Biochemist: The target is a MoaD/ThiS family protein from Actinomycetota: MAAQMKTGEGLVRVEFFGPFREFGHRVDLTVPSEVSFEELVSLLEERVGPGFADRAARRNTTFILDSRIVPPQALGEVRVCPGDRAAFALLVGGG

The starting binder is a nanobody, numbered sequentially along its chain: DVQLQASGGGSVQAGGSLRLSCVASQNISSFVFIGWYRQVPGSQRERVALIFGERLDYAGSVEGRFTISRDNAKNSIYLQMNNLKPEDSAVYYCRAYRGGSYWGQGTQVTVSS

Backbone model:
């Protein structure tokens, strides 16, 4: 065991696709018991480096939570909890 | 060392309007997000409206009635609150975030029926 987490803390696995690959492929991020989408983005920037927050905030960002695309109008209602899986990708059309 | 100064609260009748302002001591585009939260006694602060890069984000309970905007030249954000309801009564706080939170002092909004 690498470190003991505080009560309510846990890991969120975050995967990066497309232009987000410049920040890596995957990271396991320690979060408090619950964070918003915007708080998750800021925590990720602390972990993966500058520029992440600006990129994630662009309108062509797709956020995926537990294998479901979150519609842009619903991002403000997102709550990311320990054990969740998330991903960042470029908005793409059908193919 | 970031200071946020909120103003514009007050008392209004249901159906009325108020406009809140928040002036930052620094360039507001330097934050990951900036916006408004509100709190009633005994509850946690809840999100009302945020500016997050190119996105504007609203709580469902205020969407269509509240509008957040900004003026980068004045380092200010605004919350236009229309068709106010008694459940909108709360202390409203502005918040800016980059690696941590900066909170303004609250401004009370009271909506009577």
């Amino acid at each position: 065991m690498a470190a003991q987490m505080k009560t309510g803390e846990g890991l969120v696995r975050v995967e990066f696709f497309g232009p987000f690959r410049e920040f890596g492929h995957r990271v396991d991020l320690t979060v408090p018991s619950e964070v918003s989408f915007e708080e998750l983005v800021s925590l990720l920037e602390e972990r993966v480096g500058p520029g992440f927050a600006d990129r994630a905030a662009r309108r062509n960002t797709t956020f995926i939570l537990d294998s479901r695309i979150v519609p842009p109008q619903a991002l403000g209602e997102v709550r990311v909890c320990p054990g969740d899986r998330a991903a960042f990708a470029l908005l793409v059309g059908g193919g | 060392d970031v200071q946020l100064q909120a103003s514009g609260g007050g008392s209004v009748q249901a159906g009325g309007s108020l406009r809140l302002s928040c002036v930052a001591s620094q360039n507001i585009s330097s934050f990951v997000f900036i916006g408004w939260y509100r709190q009633v006694p005994g509850s946690q602060r809840e999100r009302v409206a945020l500016i997050f890069g190119e996105r504007l984000d609203y709580a469902g309970s205020v969407e269509g009635r509240f509008t957040i905007s900004r003026d980068n030249a004045k380092n200010s954000i605004y919350l236009q609150m229309n068709n106010l309801k008694p459940e909108d009564s709360a202390v409203y706080y502005c918040r800016a975030y980059r690696g941590g939170s900066y909170w303004g002092q609250g401004t009370q909004v009271t909506v009577s029926s």

How does it sit?

Structural biologist: The structures and the effect of every edit are computed, not measured. The binder covers a largely helical, acidic face. Its CDR2 residue Phe52 lies against the target's Phe37, Glu38, Val41 and Ala57, while its Arg47, Arg95 and Arg98 pair with the target's Glu77, Glu39 and Glu45, respectively. Each variant is compared with the reference, the best design so far.

Biochemist: What happens with asparagine in place of the binder's Arg55 and lysine in place of Arg98?

Structural biologist: That variant is a far poorer predicted binder, with no reliable placement. Arg55 hydrogen-bonds to the target's backbone at Arg58 and Thr61, which shorter asparagine may not reach. Lysine keeps Arg98's charge but changes its geometry, so either edit could matter.

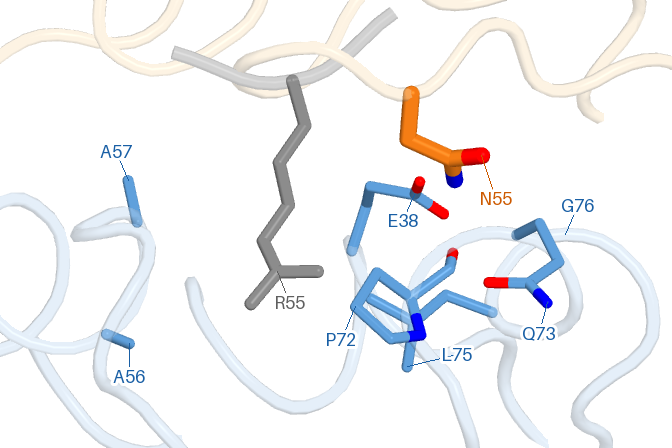
Asparagine in place of Arg55 near the target's Pro72 and Leu75, with the old side chain gray, the new orange and target residues blue. Throughout, dashed lines are the polar contacts of just the one model drawn; some don't hold up in repeat predictions, and the text doesn't count them.

Biochemist: And glutamate in place of Asp57, with serine in place of Gly99?

Structural biologist: This is a better predicted binder and becomes the reference. Glu57 packs against the target's Gly76 instead of hydrogen-bonding to it, still near the like-charged Glu38. Ser99's backbone hydrogen-bonds to the target's Glu45. The pose also shifts: the binder's Arg47 trades the target's Glu77 for Glu38, which gains a hydrogen bond from framework Tyr37. Satisfying that carboxylate may help, but neither edit can be credited alone.

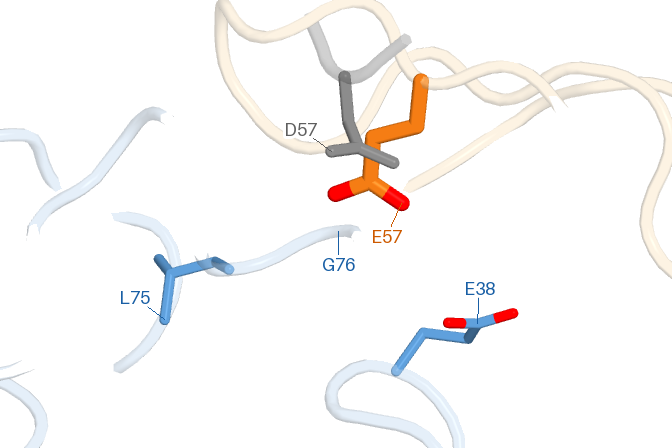
Glutamate in place of Asp57, with the target's Glu38, Leu75 and Gly76.

Biochemist: In CDR1, what about isoleucine in place of Val32 and tyrosine in place of Phe33?

Structural biologist: The result is a much poorer predicted binder, without a dependable pose. Val32 rests on the target's Ala53 and Asp54, and Phe33 on its Glu38. Both additions are small, so space here may be tight.

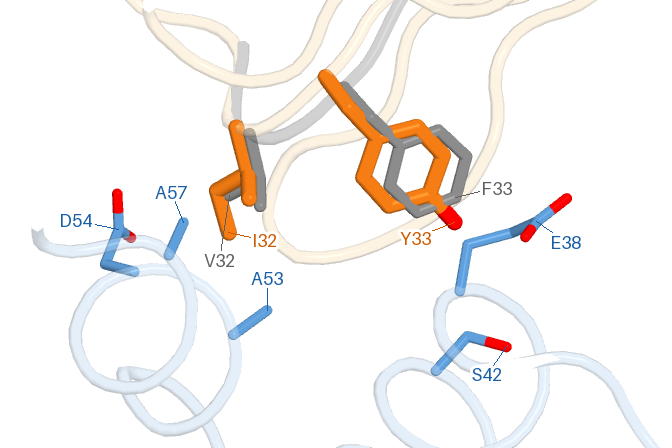
Isoleucine in place of Val32 and tyrosine in place of Phe33, overlaid on the reference pose by the target's Glu38 and Ala53.

Biochemist: Arginine in place of Ser29, with phenylalanine in place of Tyr97?

Structural biologist: A far poorer predicted binder, its position unresolved. Ser29 has no consistent contact, whereas Tyr97, in CDR3, packs on the target's Ser42, Glu45 and Ala53 and hydrogen-bonds to Glu45. The missing hydroxyl is a plausible cause, though arginine could contribute.

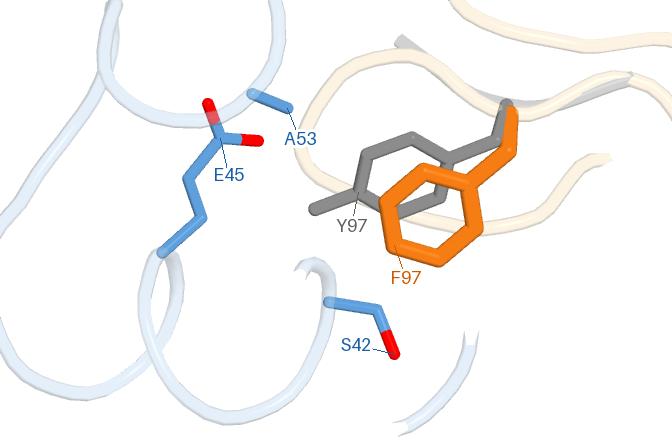
Phenylalanine in place of Tyr97, overlaid on the reference pose by the target's Ser42, Glu45 and Ala53.

Biochemist: How about isoleucine in place of Leu50 and glutamate in place of Ser99?

Structural biologist: It is a comparable predicted binder, so the reference stays. Isoleucine preserves leucine's packing on the target's Glu38. Glu99 gives up the backbone bond to the target's Glu45 and leans on Pro50, suggesting that bond is replaceable.

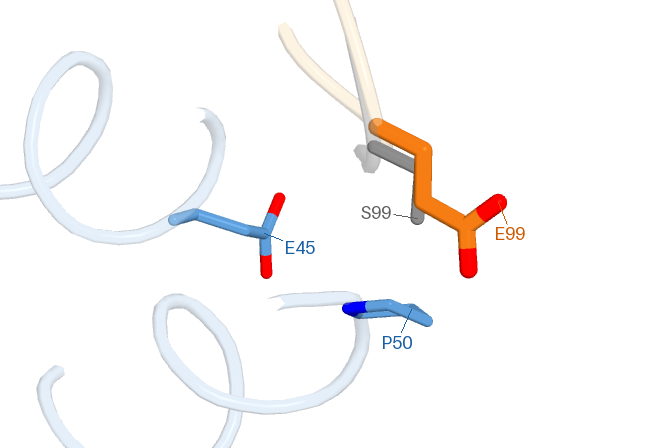
Glutamate in place of Ser99, with the target's Glu45 and Pro50.

Biochemist: And lysine in place of Leu50, with asparagine in place of Ser99?

Structural biologist: These give a much poorer predicted binder with no settled pose. Lysine might seem suited to the target's Glu38, but the binder's Arg47 already pairs with it, and nonpolar packing may matter more at position 50. Asparagine's share is unknown.

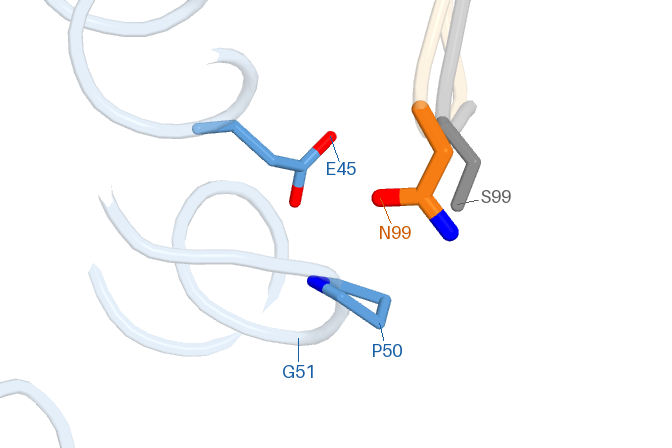
Asparagine in place of Ser99, overlaid on the reference pose by the target's Glu45 and Pro50.

Biochemist: What of tryptophan in place of Val32 and tyrosine in place of Glu54?

Structural biologist: The variant is a far poorer predicted binder and cannot be placed reliably. Tryptophan may crowd valine's spot against the target's Ala53 and Asp54, while tyrosine cannot keep Glu54's salt bridge to the target's Arg59.

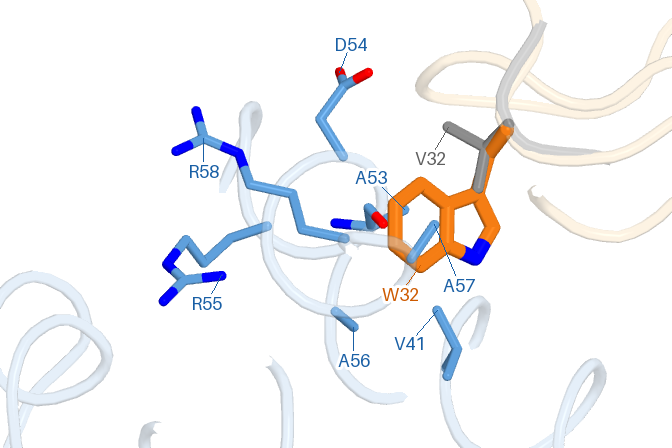
Tryptophan in place of Val32, overlaid on the reference pose by the target's Ala53, Asp54 and Ala57.

Biochemist: Isoleucine in place of Gly53, and leucine in place of Tyr97?

Structural biologist: Again a much poorer predicted binder, of uncertain pose. Gly53 only grazes the target's Ala57, but a branched side chain could strain CDR2. Leucine lacks the hydroxyl that tyrosine offers the target's Glu45.

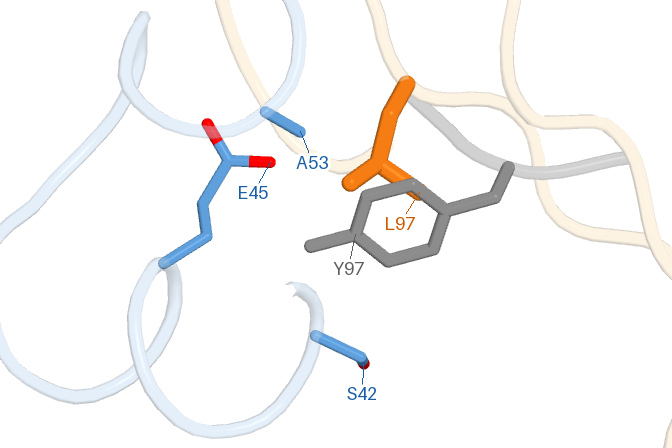
Leucine in place of Tyr97, with the target's Ser42, Glu45 and Ala53.

Biochemist: Suppose we have methionine in place of Phe33 and alanine in place of Tyr97?

Structural biologist: We get a far poorer predicted binder, with no clear docking position. Rings that pack on the target's Glu38 and Ser42 disappear together, probably removing too much contact surface.

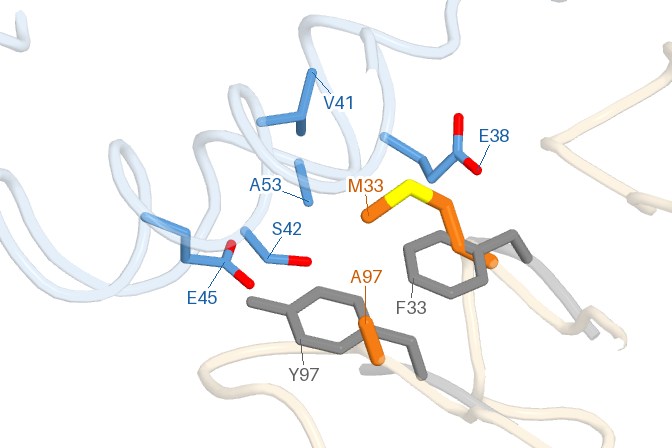
Methionine in place of Phe33 and alanine in place of Tyr97, with the target's Glu38, Ser42 and Glu45.

Biochemist: Tyrosine in place of Arg55, with serine in place of Tyr97?

Structural biologist: That is a much poorer predicted binder, lacking a trustworthy pose. Arg55 lies along the target's Pro72 and Leu75, where a rigid ring may fit badly. Serine has a hydroxyl but probably too little reach for the target's Glu45.

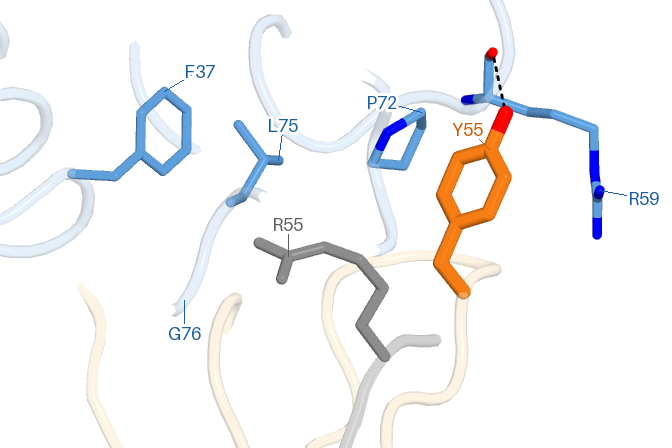
Tyrosine in place of Arg55, with the target's Arg59, Pro72 and Leu75.

Biochemist: And phenylalanine in place of both Gly53 and Ser99?

Structural biologist: The pair makes a far poorer predicted binder, and no pose is dependable. Rings replace small residues beside the target's Ala57 and Glu45. Position 99 accommodates glutamate, so I lean toward crowding at 53, without proof.

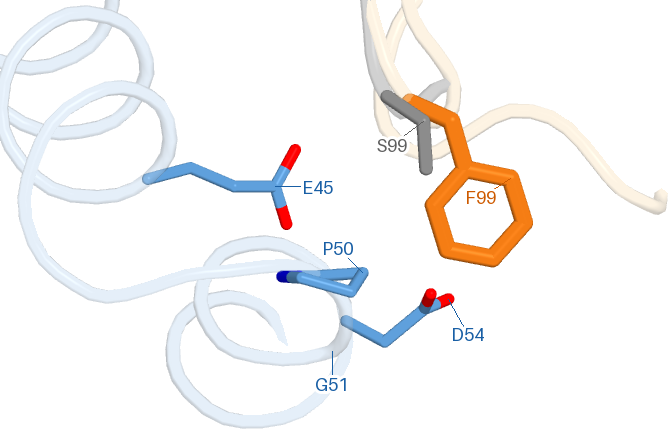
Phenylalanine in place of Ser99, overlaid on the reference pose by the target's Glu45, Pro50 and Asp54.

Biochemist: What about isoleucine in place of Leu50 and glycine in place of Phe52?

Structural biologist: It is a much poorer predicted binder, its placement unclear. Ile50 is tolerated in another variant, which points to Phe52. Glycine leaves nothing to cover the nonpolar patch of the target's Phe37, Val41 and Ala57.

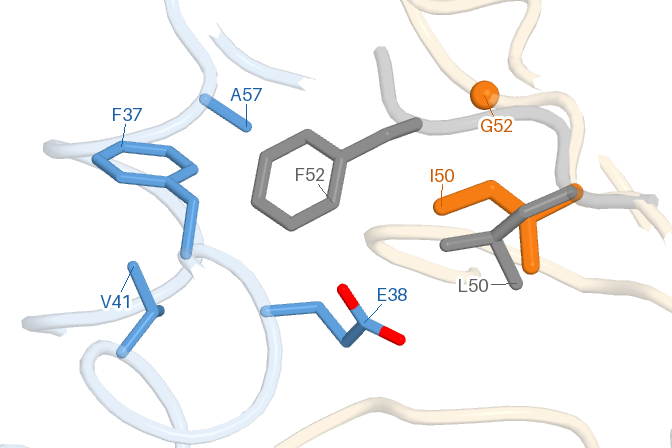
Glycine in place of Phe52 and isoleucine in place of Leu50, overlaid on the reference pose by the target's Phe37, Glu38 and Val41.

Biochemist: Isoleucine in place of Leu56, and threonine in place of Glu57?

Structural biologist: A far poorer predicted binder results, without a credible pose. Threonine removes the like charge near the target's Glu38 but may be too short to pack on Gly76. Leu56 makes no lasting contact, so contacts cannot explain any part it plays.

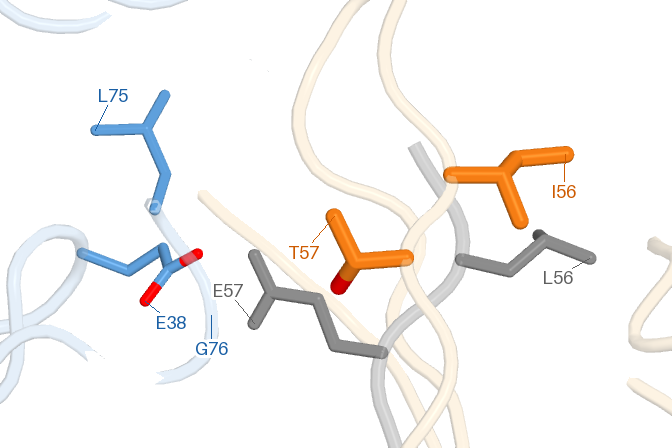
Threonine in place of Glu57 and isoleucine in place of Leu56, with the target's Glu38, Leu75 and Gly76.

Biochemist: And methionine in place of Glu57, with serine in place of Gly100?

Structural biologist: This variant is a far better predicted binder and becomes the reference. Met57 sheds the charge and packs on the target's Phe37 and Leu75 as well as Gly76, so a long, nonpolar chain seems to suit this spot. The binder's Arg55 gains hydrogen bonds to the target's backbone at Arg58 and Arg59, although Ser99 loses its bond to Glu45 and Tyr97 its contact with Ala53. Ser100 makes no regular contact, so methionine is the likelier cause, though it is not isolated.

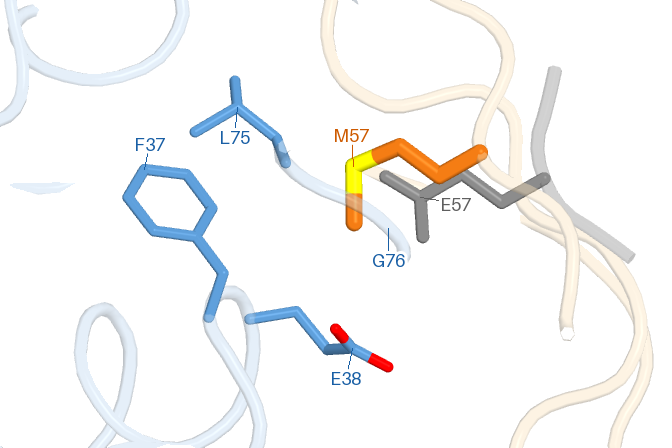
Methionine in place of Glu57, with the target's Phe37, Glu38, Leu75 and Gly76.

Biochemist: What about isoleucine in place of both Leu50 and Tyr97?

Structural biologist: That yields a much poorer predicted binder. Ile97 packs on the target's Glu38, abandoning Ser42 and the hydrogen bond to Glu45. Ile50 now only brushes Glu38, and the binder's Val32, Phe52 and Met57 lose some packing, though Phe33 gains the target's Val41. Given the earlier tolerance of Ile50, Tyr97 probably helps hold the interface in register.

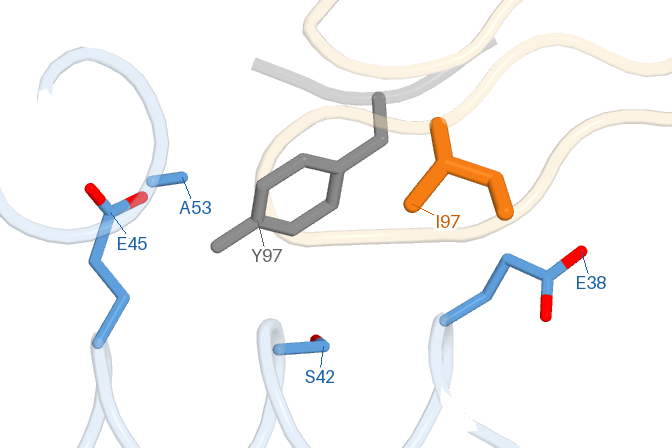
Isoleucine in place of Tyr97, with the target's Glu38, Ser42 and Glu45.

Biochemist: Glycine in place of Phe33, and aspartate in place of Gly53?

Structural biologist: It is a far poorer predicted binder, with no convincing pose. Glycine removes the ring against the target's Glu38, and aspartate adds bulk and charge near its Ala57. Either could be responsible.

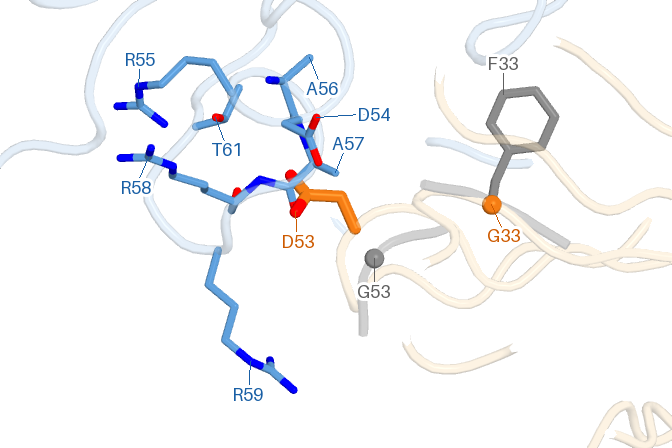
Aspartate in place of Gly53 and glycine in place of Phe33, overlaid on the reference pose by the target's Asp54, Ala57 and Arg59.

Biochemist: And tyrosine in place of Glu54, with leucine in place of Tyr58?

Structural biologist: This is an about equally good predicted binder, and the reference stays. Tyr54 still packs on the target's Arg59 without the salt bridge, and position 58 remains peripheral, skimming its Glu77. That suggests Trp32 was the greater problem in the earlier variant with Tyr54, although the reference differs.

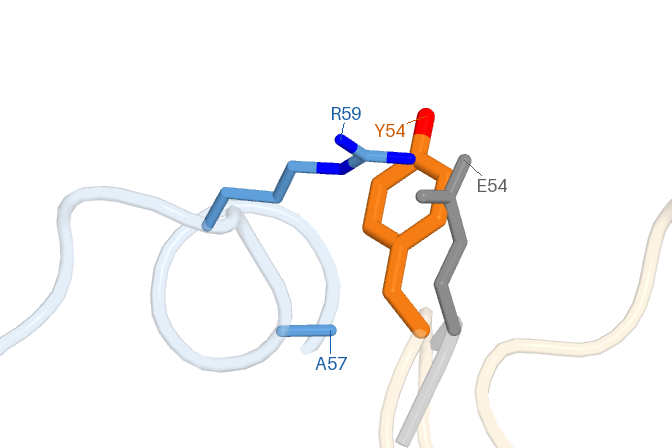
Tyrosine in place of Glu54, with the target's Ala57 and Arg59.

Biochemist: Which design is best overall?

Structural biologist: The one carrying Met57, Ser99 and Ser100, a far better predicted binder than the start, with a confidently modelled interface: DVQLQASGGGSVQAGGSLRLSCVASQNISSFVFIGWYRQVPGSQRERVALIFGERLMYAGSVEGRFTISRDNAKNSIYLQMNNLKPEDSAVYYCRAYRSSSYWGQGTQVTVSS

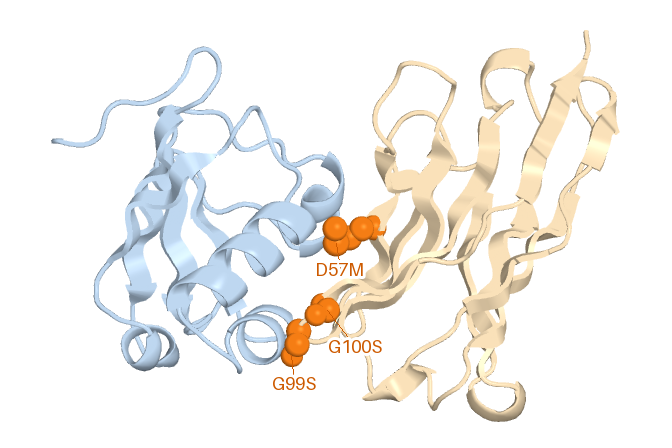
The final complex, with the target pale blue, the binder pale orange and side chains differing from the start as orange spheres.

Biochemist: So what does this target want?

Structural biologist: The predictions favor nonpolar cover around the target's Phe37, Val41 and Leu75, from an aromatic ring at binder position 52 and a long, uncharged chain at 57. They favor surrounding the target's Glu38 with the binder's Arg47 and Tyr37 for polar bonds, and Phe33 and Leu50 for packing. Binder Tyr97 bonds to the target's Glu45, Arg55 reaches the target's backbone, and Arg98 ends up paired with its Asp54.

Binder positions 54, 58 and 99 accept some change. The predictions argue against an acid or a short side chain at 57, extra bulk at 32 or 53, lysine at 50, and replacing Phe33, Phe52, Arg55 or Tyr97. Since all edits come in pairs, each of these preferences remains an inference.